A phenylalanine sat near the start of a helix, offering its aromatic ring to any partner that could cover it. It belonged to our target, a STAS/SEC14 domain-containing protein from Hymenobacteraceae, and the binder was a nanobody. Every structure here, and every gain, loss or tie, was estimated by computation rather than measured.

The target sequence: MIHTRTEYAITGYDELLQGVFLRFLRKGTSEEFREANQRLLQTMREYSTQRVNLDVLHLGLVSPEDQRWMANLIIPRLAELAPNNYLYIAVVVPESTFTRLAMKSIEDMSNGKGICDYCQFPNLVEAKQWLFLQPSGVLVK

The starting nanobody, numbered sequentially rather than by an antibody scheme: DVQLVESGGGLVQPGGSLRLSCAASESIASIEFMAWYRQGPGEQRELVAVIDSKGKPDYADSVKGRFTISRDNAKNMVYLLMSNLRPEDTAVYYCNRVTFGPWGQGTQVTVSS

Predicted starting complex, target first:
């Protein structure tokens, strides 16, 4: 597993999953949220794959502006870097209704673009199981 | 599209209470999230409270223990009961089913001594 870790987030490539991941470790600022997502983009540039795992169990509030930024810029940029220009995004969500609303809003904005399948899961095991059923687009060497 | 109309705002003293109402033009029973947002003078709109279709609420830290969101699917109404109001609660309050527009006119809440 190849990753970058800060106090706020861990971002990397999971070789067994053949997917990129971003896991938030605590609540943070918009600047920290955006920096973490920029690192996810860089990871996708280095390890192009269709599989994305987002772990938002500890992510706090996401502003409407940052939700739009994710849906209109980050997710489309990830899709452009992915094989076949299509993503499978598995999100591990808390029971928090605020976080579920934010993730649903990003999903709804993204569904209109035809660039991803976005699914929410209560835990990492279920998220990874679902991702394993999806194409990775990674060429077998 | 569901039309949403906010009401129930007004002028209150610190420590007072208000109940805001959001009337929907169509059934809300199948709408997964209903939420209240607020926007103070010169500020960005912020999420205050949300309630899902199963009645599970969530609140901004600044209002926990003071505000209660509820929904009445039979009446197509969403409510925000605000207690122990503070001057920093002064804002225009909006209800919505998503985090982005369109937005209604909102209802003004002013907390002033």
């Amino acid at each position: 597993m190849i990753h970058t870790r800060t106090e706020y987030a861990i971002t990397g490539y999971d070789e067994l999953l053949q997917g990129v991941f971003l896991r938030f470790l605590r609540k943070g600022t918009s600047e920290e949220f955006r920096e973490a997502n920029q690192r996810l983009l860089q990871t996708m540039r280095e390890y192009s794959t269709q599989r994305v795992n987002l772990d938002v169990l500890h992510l706090g509030l996401v502003s409407p502006e940052d939700q739009r930024w994710m849906a209109n810029l980050i997710i489309p940029r990830l899709a452009e870097l992915a094989p076949n220009n299509y993503l499978y995004i598995a999100v591990v969500v808390p029971e928090s209704t605020f976080t579920r609303l934010a993730m649903k809003s990003i999903e709804d904005m993204s569904n209109g673009k035809g660039i991803c399948d976005y699914c929410q899961f209560p835990n990492l095991v279920e998220a990874k199981q679902w991702l394993f059923l999806q194409p990775s687009g990674v060429l077998v060497k | 599209d569901v039309q949403l109309v906010e009401s129930g705002g007004g002028l209150v003293q610190p420590g007072g209470s208000l109940r805001l109402s959001c009337a929907a033009s169509e059934s809300i029973a199948s709408i997964e999230f209903m939420a209240w947002y607020r926007q103070g003078p010169g500020e960005q709109r912020e999420l205050v409270a949300v309630i899902d279709s199963k009645g599970k609420p969530d609140y901004a830290d600044s209002v926990k223990g003071r505000f209660t969101i509820s929904r009445d699917n039979a009446k197509n109404m969403v409510y925000l009961l605000m207690s122990n109001l503070r001057p920093e609660d002064t804002a225009v309050y909006y209800c919505n089913r998503v985090t982005f527009g369109p937005w209604g006119q909102g209802t003004q809440v002013t907390v002033s001594s």

That phenylalanine was target F98. With T97 and L101, it formed a patch covered by binder F33, L47, V50 and A60. From CDR2, D52 and K56 made salt bridges to target R100 and E95, respectively, while D58 lay against target S96, T97 and F98. From CDR3, T99 and F100 reached target Q67, R68, S105 and M109. Each candidate was built from, and compared with, the best design so far, which I'll call the parent sequence.

## Candidate 1

I'd call D58G with F100K a predicted loser for binding the target. Binder D58 had hydrogen-bonded to target S96 and the backbone of T97 and F98, whereas glycine only grazed that segment. Binder F100 had rested against target R68 and M109, but lysine found no lasting partner, and its neighbor T99 lost its contacts too. Either edit could have been responsible.

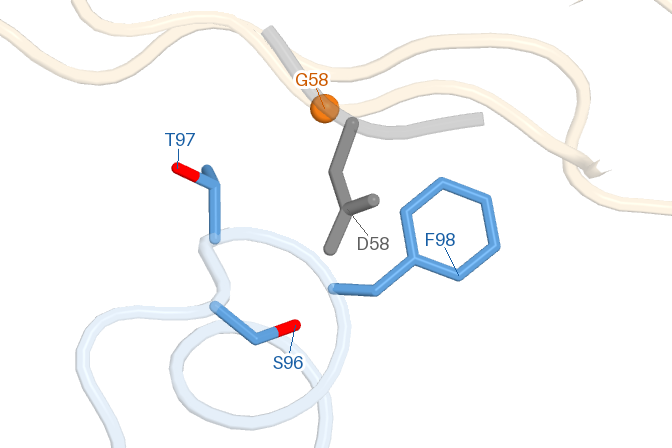
D58G beside target S96, T97 and F98, with the old side chain in gray, the new in orange and target residues in blue. Throughout, dashed lines are the polar contacts of just the one model drawn; the text goes by what most predictions agree on, which may be fewer bonds.

## Candidate 2

A29S rendered the binder neither more nor less potent in the prediction. This CDR1 position made no sustained target contact as alanine or serine, so the added hydroxyl presumably had nothing to engage. The parent sequence stayed.

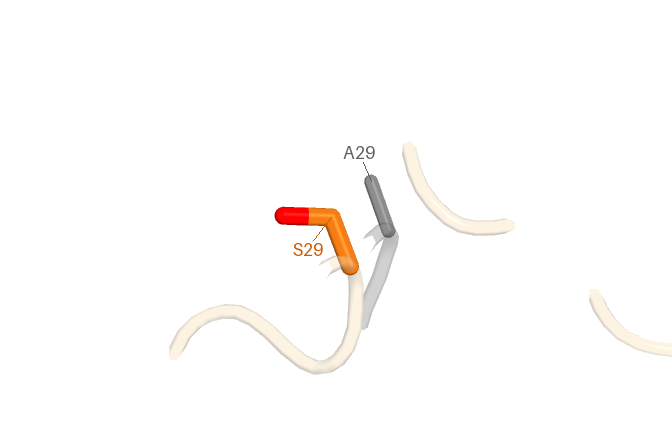
A29S, with no target residue near enough to be drawn.

## Candidate 3

For predicted binding, D58S with G101N was severely detrimental. Binder G101, in CDR3, had made no steady contact, while D58 had hydrogen-bonded to the target. Serine is shorter and uncharged, so it may have failed to replace those bonds, but the candidate could not be placed reliably on the target.

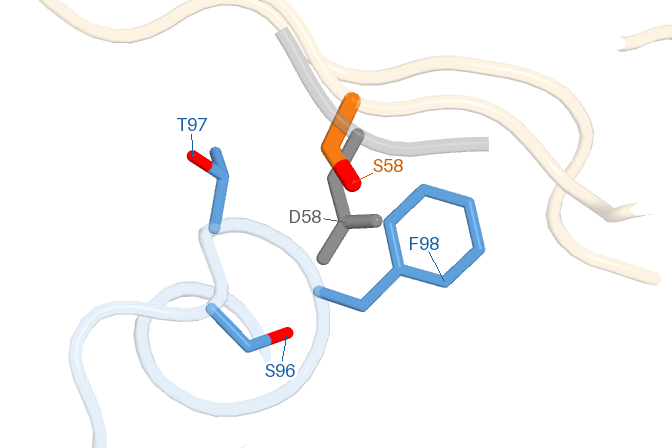
D58S beside target S96, T97 and F98.

## Candidate 4

As a variant of the parent sequence, P57Q was predicted to be about as effective a binder. Both side chains at this CDR2 position only brushed target T97. Binder K56 lost a backbone hydrogen bond to T97 while CDR3 gained contact with target Q67 and S105, perhaps an even trade. The edit was not kept.

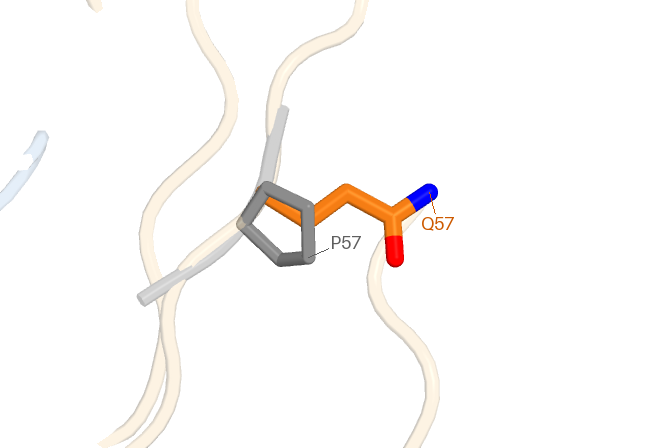
P57Q, with no target residue near enough to be drawn.

## Candidate 5

What V50N with D58L did to computed binding was weaken it greatly. Binder V50 had nestled against target T97, F98 and L101, and asparagine brought a polar amide to that largely greasy patch. Leucine, conversely, removed the hydrogen-bonding carboxylate of D58. Either mismatch might have mattered, and no trustworthy complex emerged.

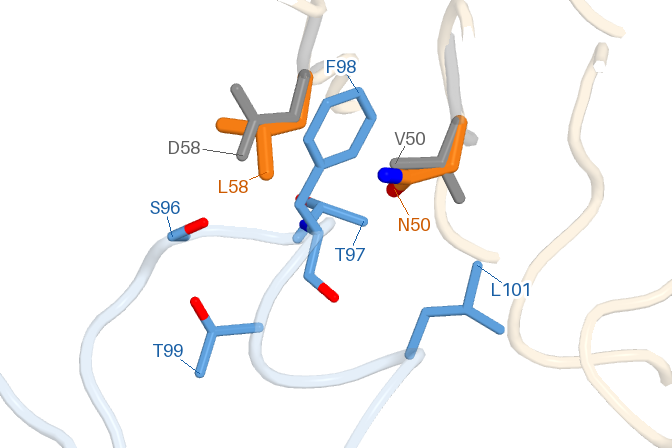
D58L and V50N, laid onto the earlier design's pose, near target S96, T97, F98 and L101.

## Candidate 6

I'd call D58Y with F100M a heavy loser for predicted binding. A bulky ring replaced the binder aspartate beside target S96, and a flexible chain replaced the ring against target R68 and M109. With no dependable arrangement of the pair, the new contacts remained unknown.

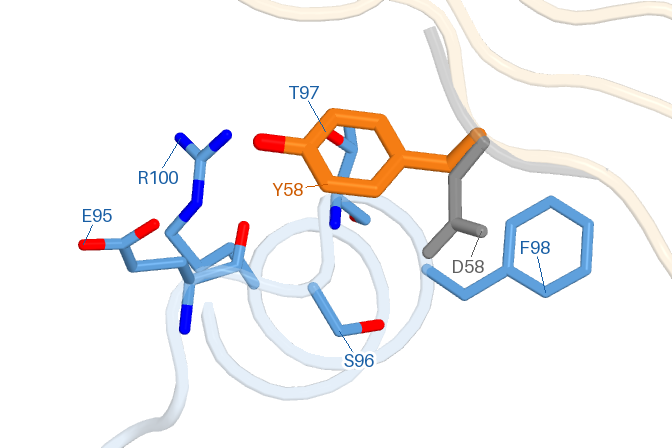
D58Y, laid onto the earlier design's pose, near target E95, S96, T97, F98 and R100.

## Candidate 7

P57N with R97E rendered the binder less potent in the prediction. Before and after, binder position 57 only skimmed target T97, and position 97, in CDR3, only skimmed target L101. Elsewhere, binder E32 gained a salt bridge to target R100, but K56 lost its backbone hydrogen bond to target T97, and D58 lost its bonds to the target backbone. The damage may therefore have been indirect.

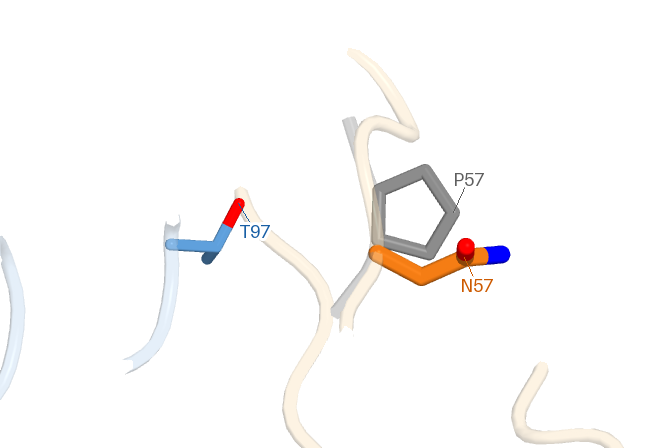
P57N beside target T97.

## Candidate 8

For modelled binding, D58Y alone was severely detrimental. Here the edit was isolated, and it sufficed to leave the nanobody without a credible position on the target. My inference is that a small carboxylate suited the start of the helix at target T97 and F98, where backbone amides typically seek hydrogen-bond acceptors, and tyrosine could not fill that role.

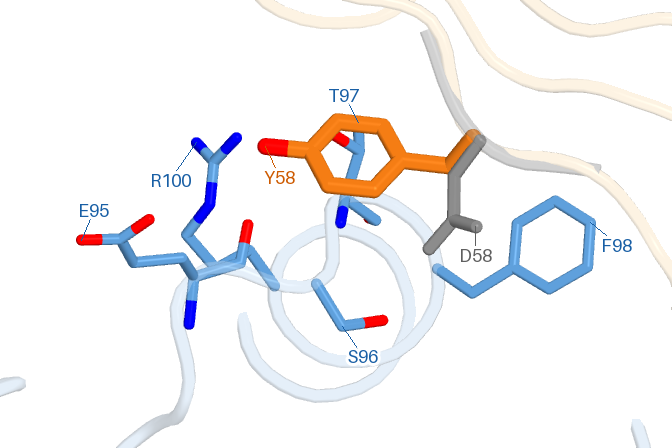
D58Y, superimposed on the earlier design's pose, with target E95, S96, T97, F98 and R100.

## Candidate 9

As a variant of the parent sequence, Y59W was expected to bind about equally well. Tyrosine at this CDR2 position hardly reached target F98, and the larger tryptophan did no more. Binder F100 picked up contact with target Q67 without evident benefit, and the parent sequence was retained.

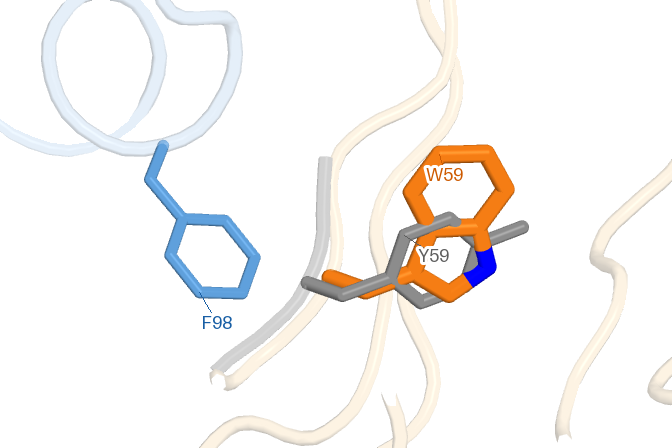
Y59W beside target F98.

## Candidate 10

What T99G with F100Y did to predicted binding was weaken it. Binder T99 had hydrogen-bonded to target Q67 and S105, and glycine kept only a glancing contact with S105. The tyrosine lay against target S105 and M109 but no longer R68. Losing hold of Q67 and R68 plausibly hurt, though the edits were not separated.

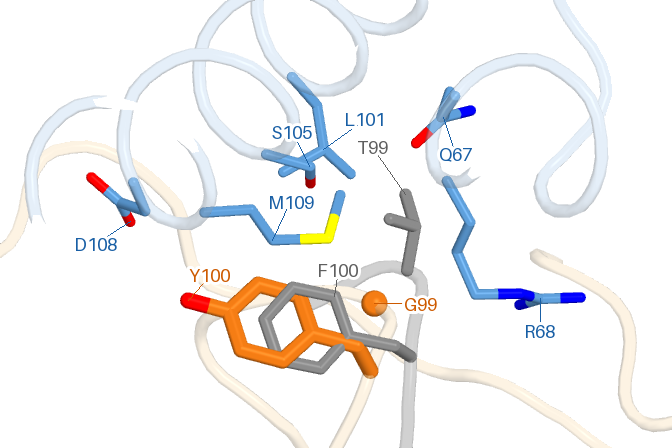
F100Y and T99G among target Q67, R68, L101, S105, D108 and M109.

## Candidate 11

I'd call P57H with G101S a predicted winner for binding the target. Histidine, like proline, merely brushed target T97, and serine, like glycine, had no steady partner, so direct contacts did not explain it. Elsewhere, binder V98 met target L101, T99 gained a backbone hydrogen bond to target S105, and F100 reached target Q67, while K56 lost hydrogen bonds to target E95 and T97. The loops may have settled differently. Both edits entered the parent sequence.

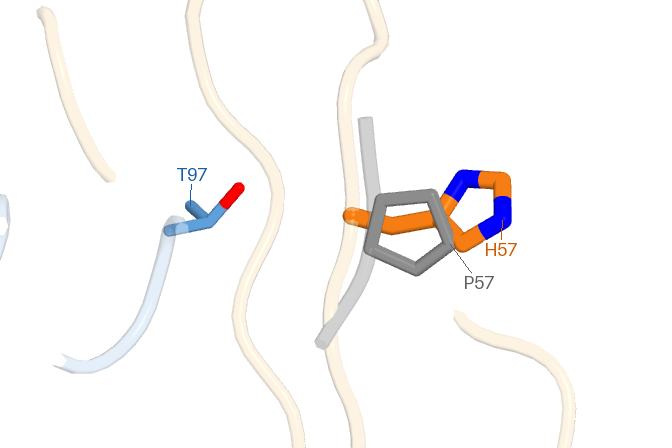
P57H beside target T97.

## Candidate 12

V98G with T99W rendered the binder more potent in the prediction. Glycine gave up the contact with target L101, and tryptophan kept threonine's contact with target P64 but not its hydrogen bonds to S105. Other contacts vanished too, including the salt bridge from binder K56 to target E95. Aromatic rings often sit well on proline, and glycine may have let CDR3 adjust, but the contacts alone did not account for the gain. Both edits were carried forward.

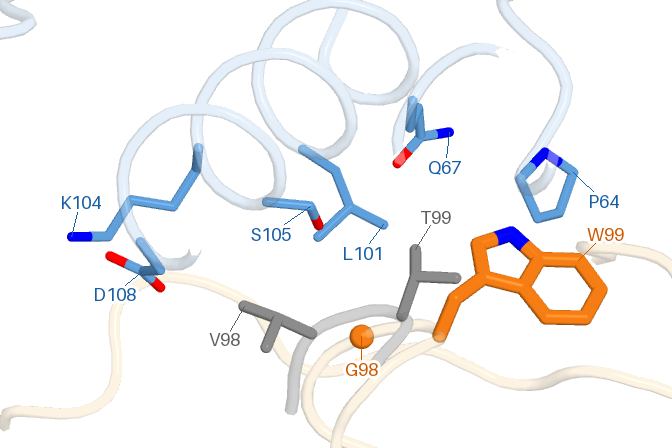
T99W and V98G among target P64, Q67, L101, K104, S105 and D108.

## Candidate 13

For computed binding, D52N with D58P was severely detrimental. Asparagine removed the charge that had paired binder D52 with target R100, and proline removed the carboxylate beside target S96 while constraining the backbone. No reliable complex was obtained, and the cost of D52N itself remained unknown.

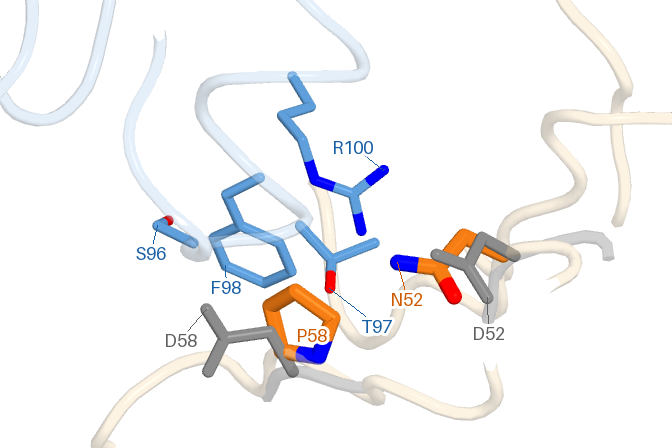
D58P and D52N, laid onto the earlier design's pose, near target S96, T97, F98 and R100.

## Candidate 14

As a variant of the parent sequence, F100V was a weaker binder in the prediction. By now binder F100 spanned target P64, Q67, R68, S105 and M109, whereas valine only grazed D108. Binder D58 also lost contacts with target S96 and T97. Valine was probably too small to cover so broad a surface.

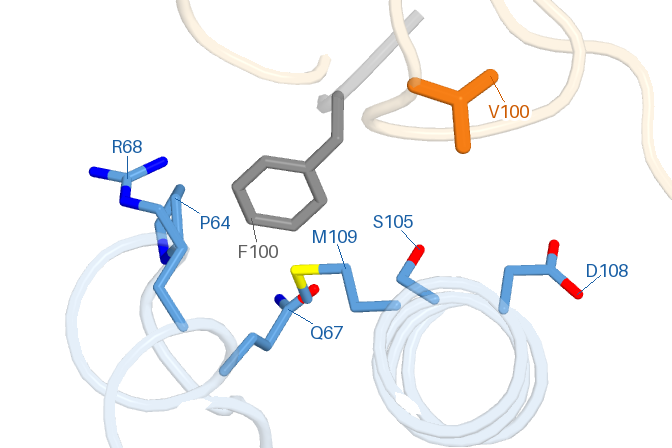
F100V among target P64, Q67, R68, S105, D108 and M109.

## Candidate 15

What V50I with Y59F did to modelled binding was weaken it. Binder position 59 stayed at the fringe of target F98. Isoleucine added contact with target L101, but binder L47 lost its own contact there, and D58 let go of target S96 and T97. The extra bulk may have displaced its neighbors, although Y59F could have contributed.

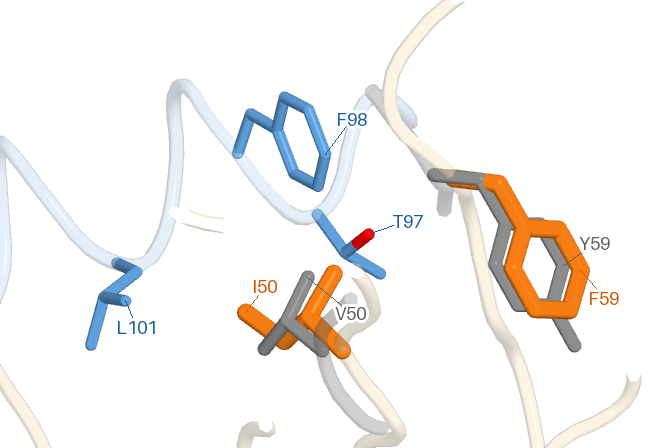
V50I and Y59F near target T97, F98 and L101.

## Candidate 16

I'd call K56I a predicted winner for binding the target. The binder lysine, already without its salt bridge, had hovered near target E95, T97 and R100. Isoleucine settled against T97, binder V50 regained target L101, and D58 traded its hydrogen bond to target S96 for bonds to T97. Better nonpolar packing, and removing a positive charge near target R100, may both have helped. The edit was kept.

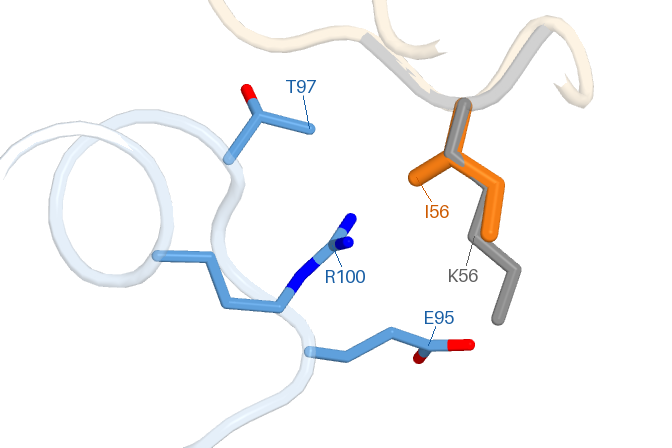
K56I near target E95, T97 and R100.

## The final design

Candidate 16 was the overall best, carrying K56I, P57H, V98G, T99W and G101S. Its predicted binding was far better than that of the start, and its interface was modelled with confidence.

The final sequence: DVQLVESGGGLVQPGGSLRLSCAASESIASIEFMAWYRQGPGEQRELVAVIDSKGIHDYADSVKGRFTISRDNAKNMVYLLMSNLRPEDTAVYYCNRGWFSPWGQGTQVTVSS

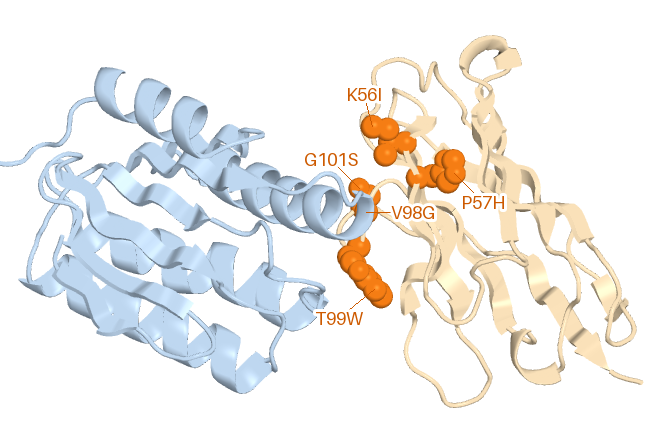
The whole final complex, with the target in pale blue, the binder in pale orange and side chains that differ from the start as orange spheres.

So what did this target want from a binder? The predictions favored a hydrophobic cover over target T97, F98 and L101, supplied by binder F33, L47 and V50 and extended by isoleucine at 56. Beside it they favored aspartate at binder 58, hydrogen-bonding at the start of the helix. Binder D52 remained paired with target R100, though it was never tested alone. In CDR3, they favored phenylalanine at 100, spread from target P64 to M109, and tryptophan at 99 against P64, together with glycine at 98. Binder H57 and S101 were likewise supported only as a pair.

Above all, the predictions argued against replacing binder D58, since every candidate that did so fared worse, usually by a wide margin. They also discouraged shrinking F100 to valine and, less certainly because those edits came in pairs, making binder position 50 polar or bulkier.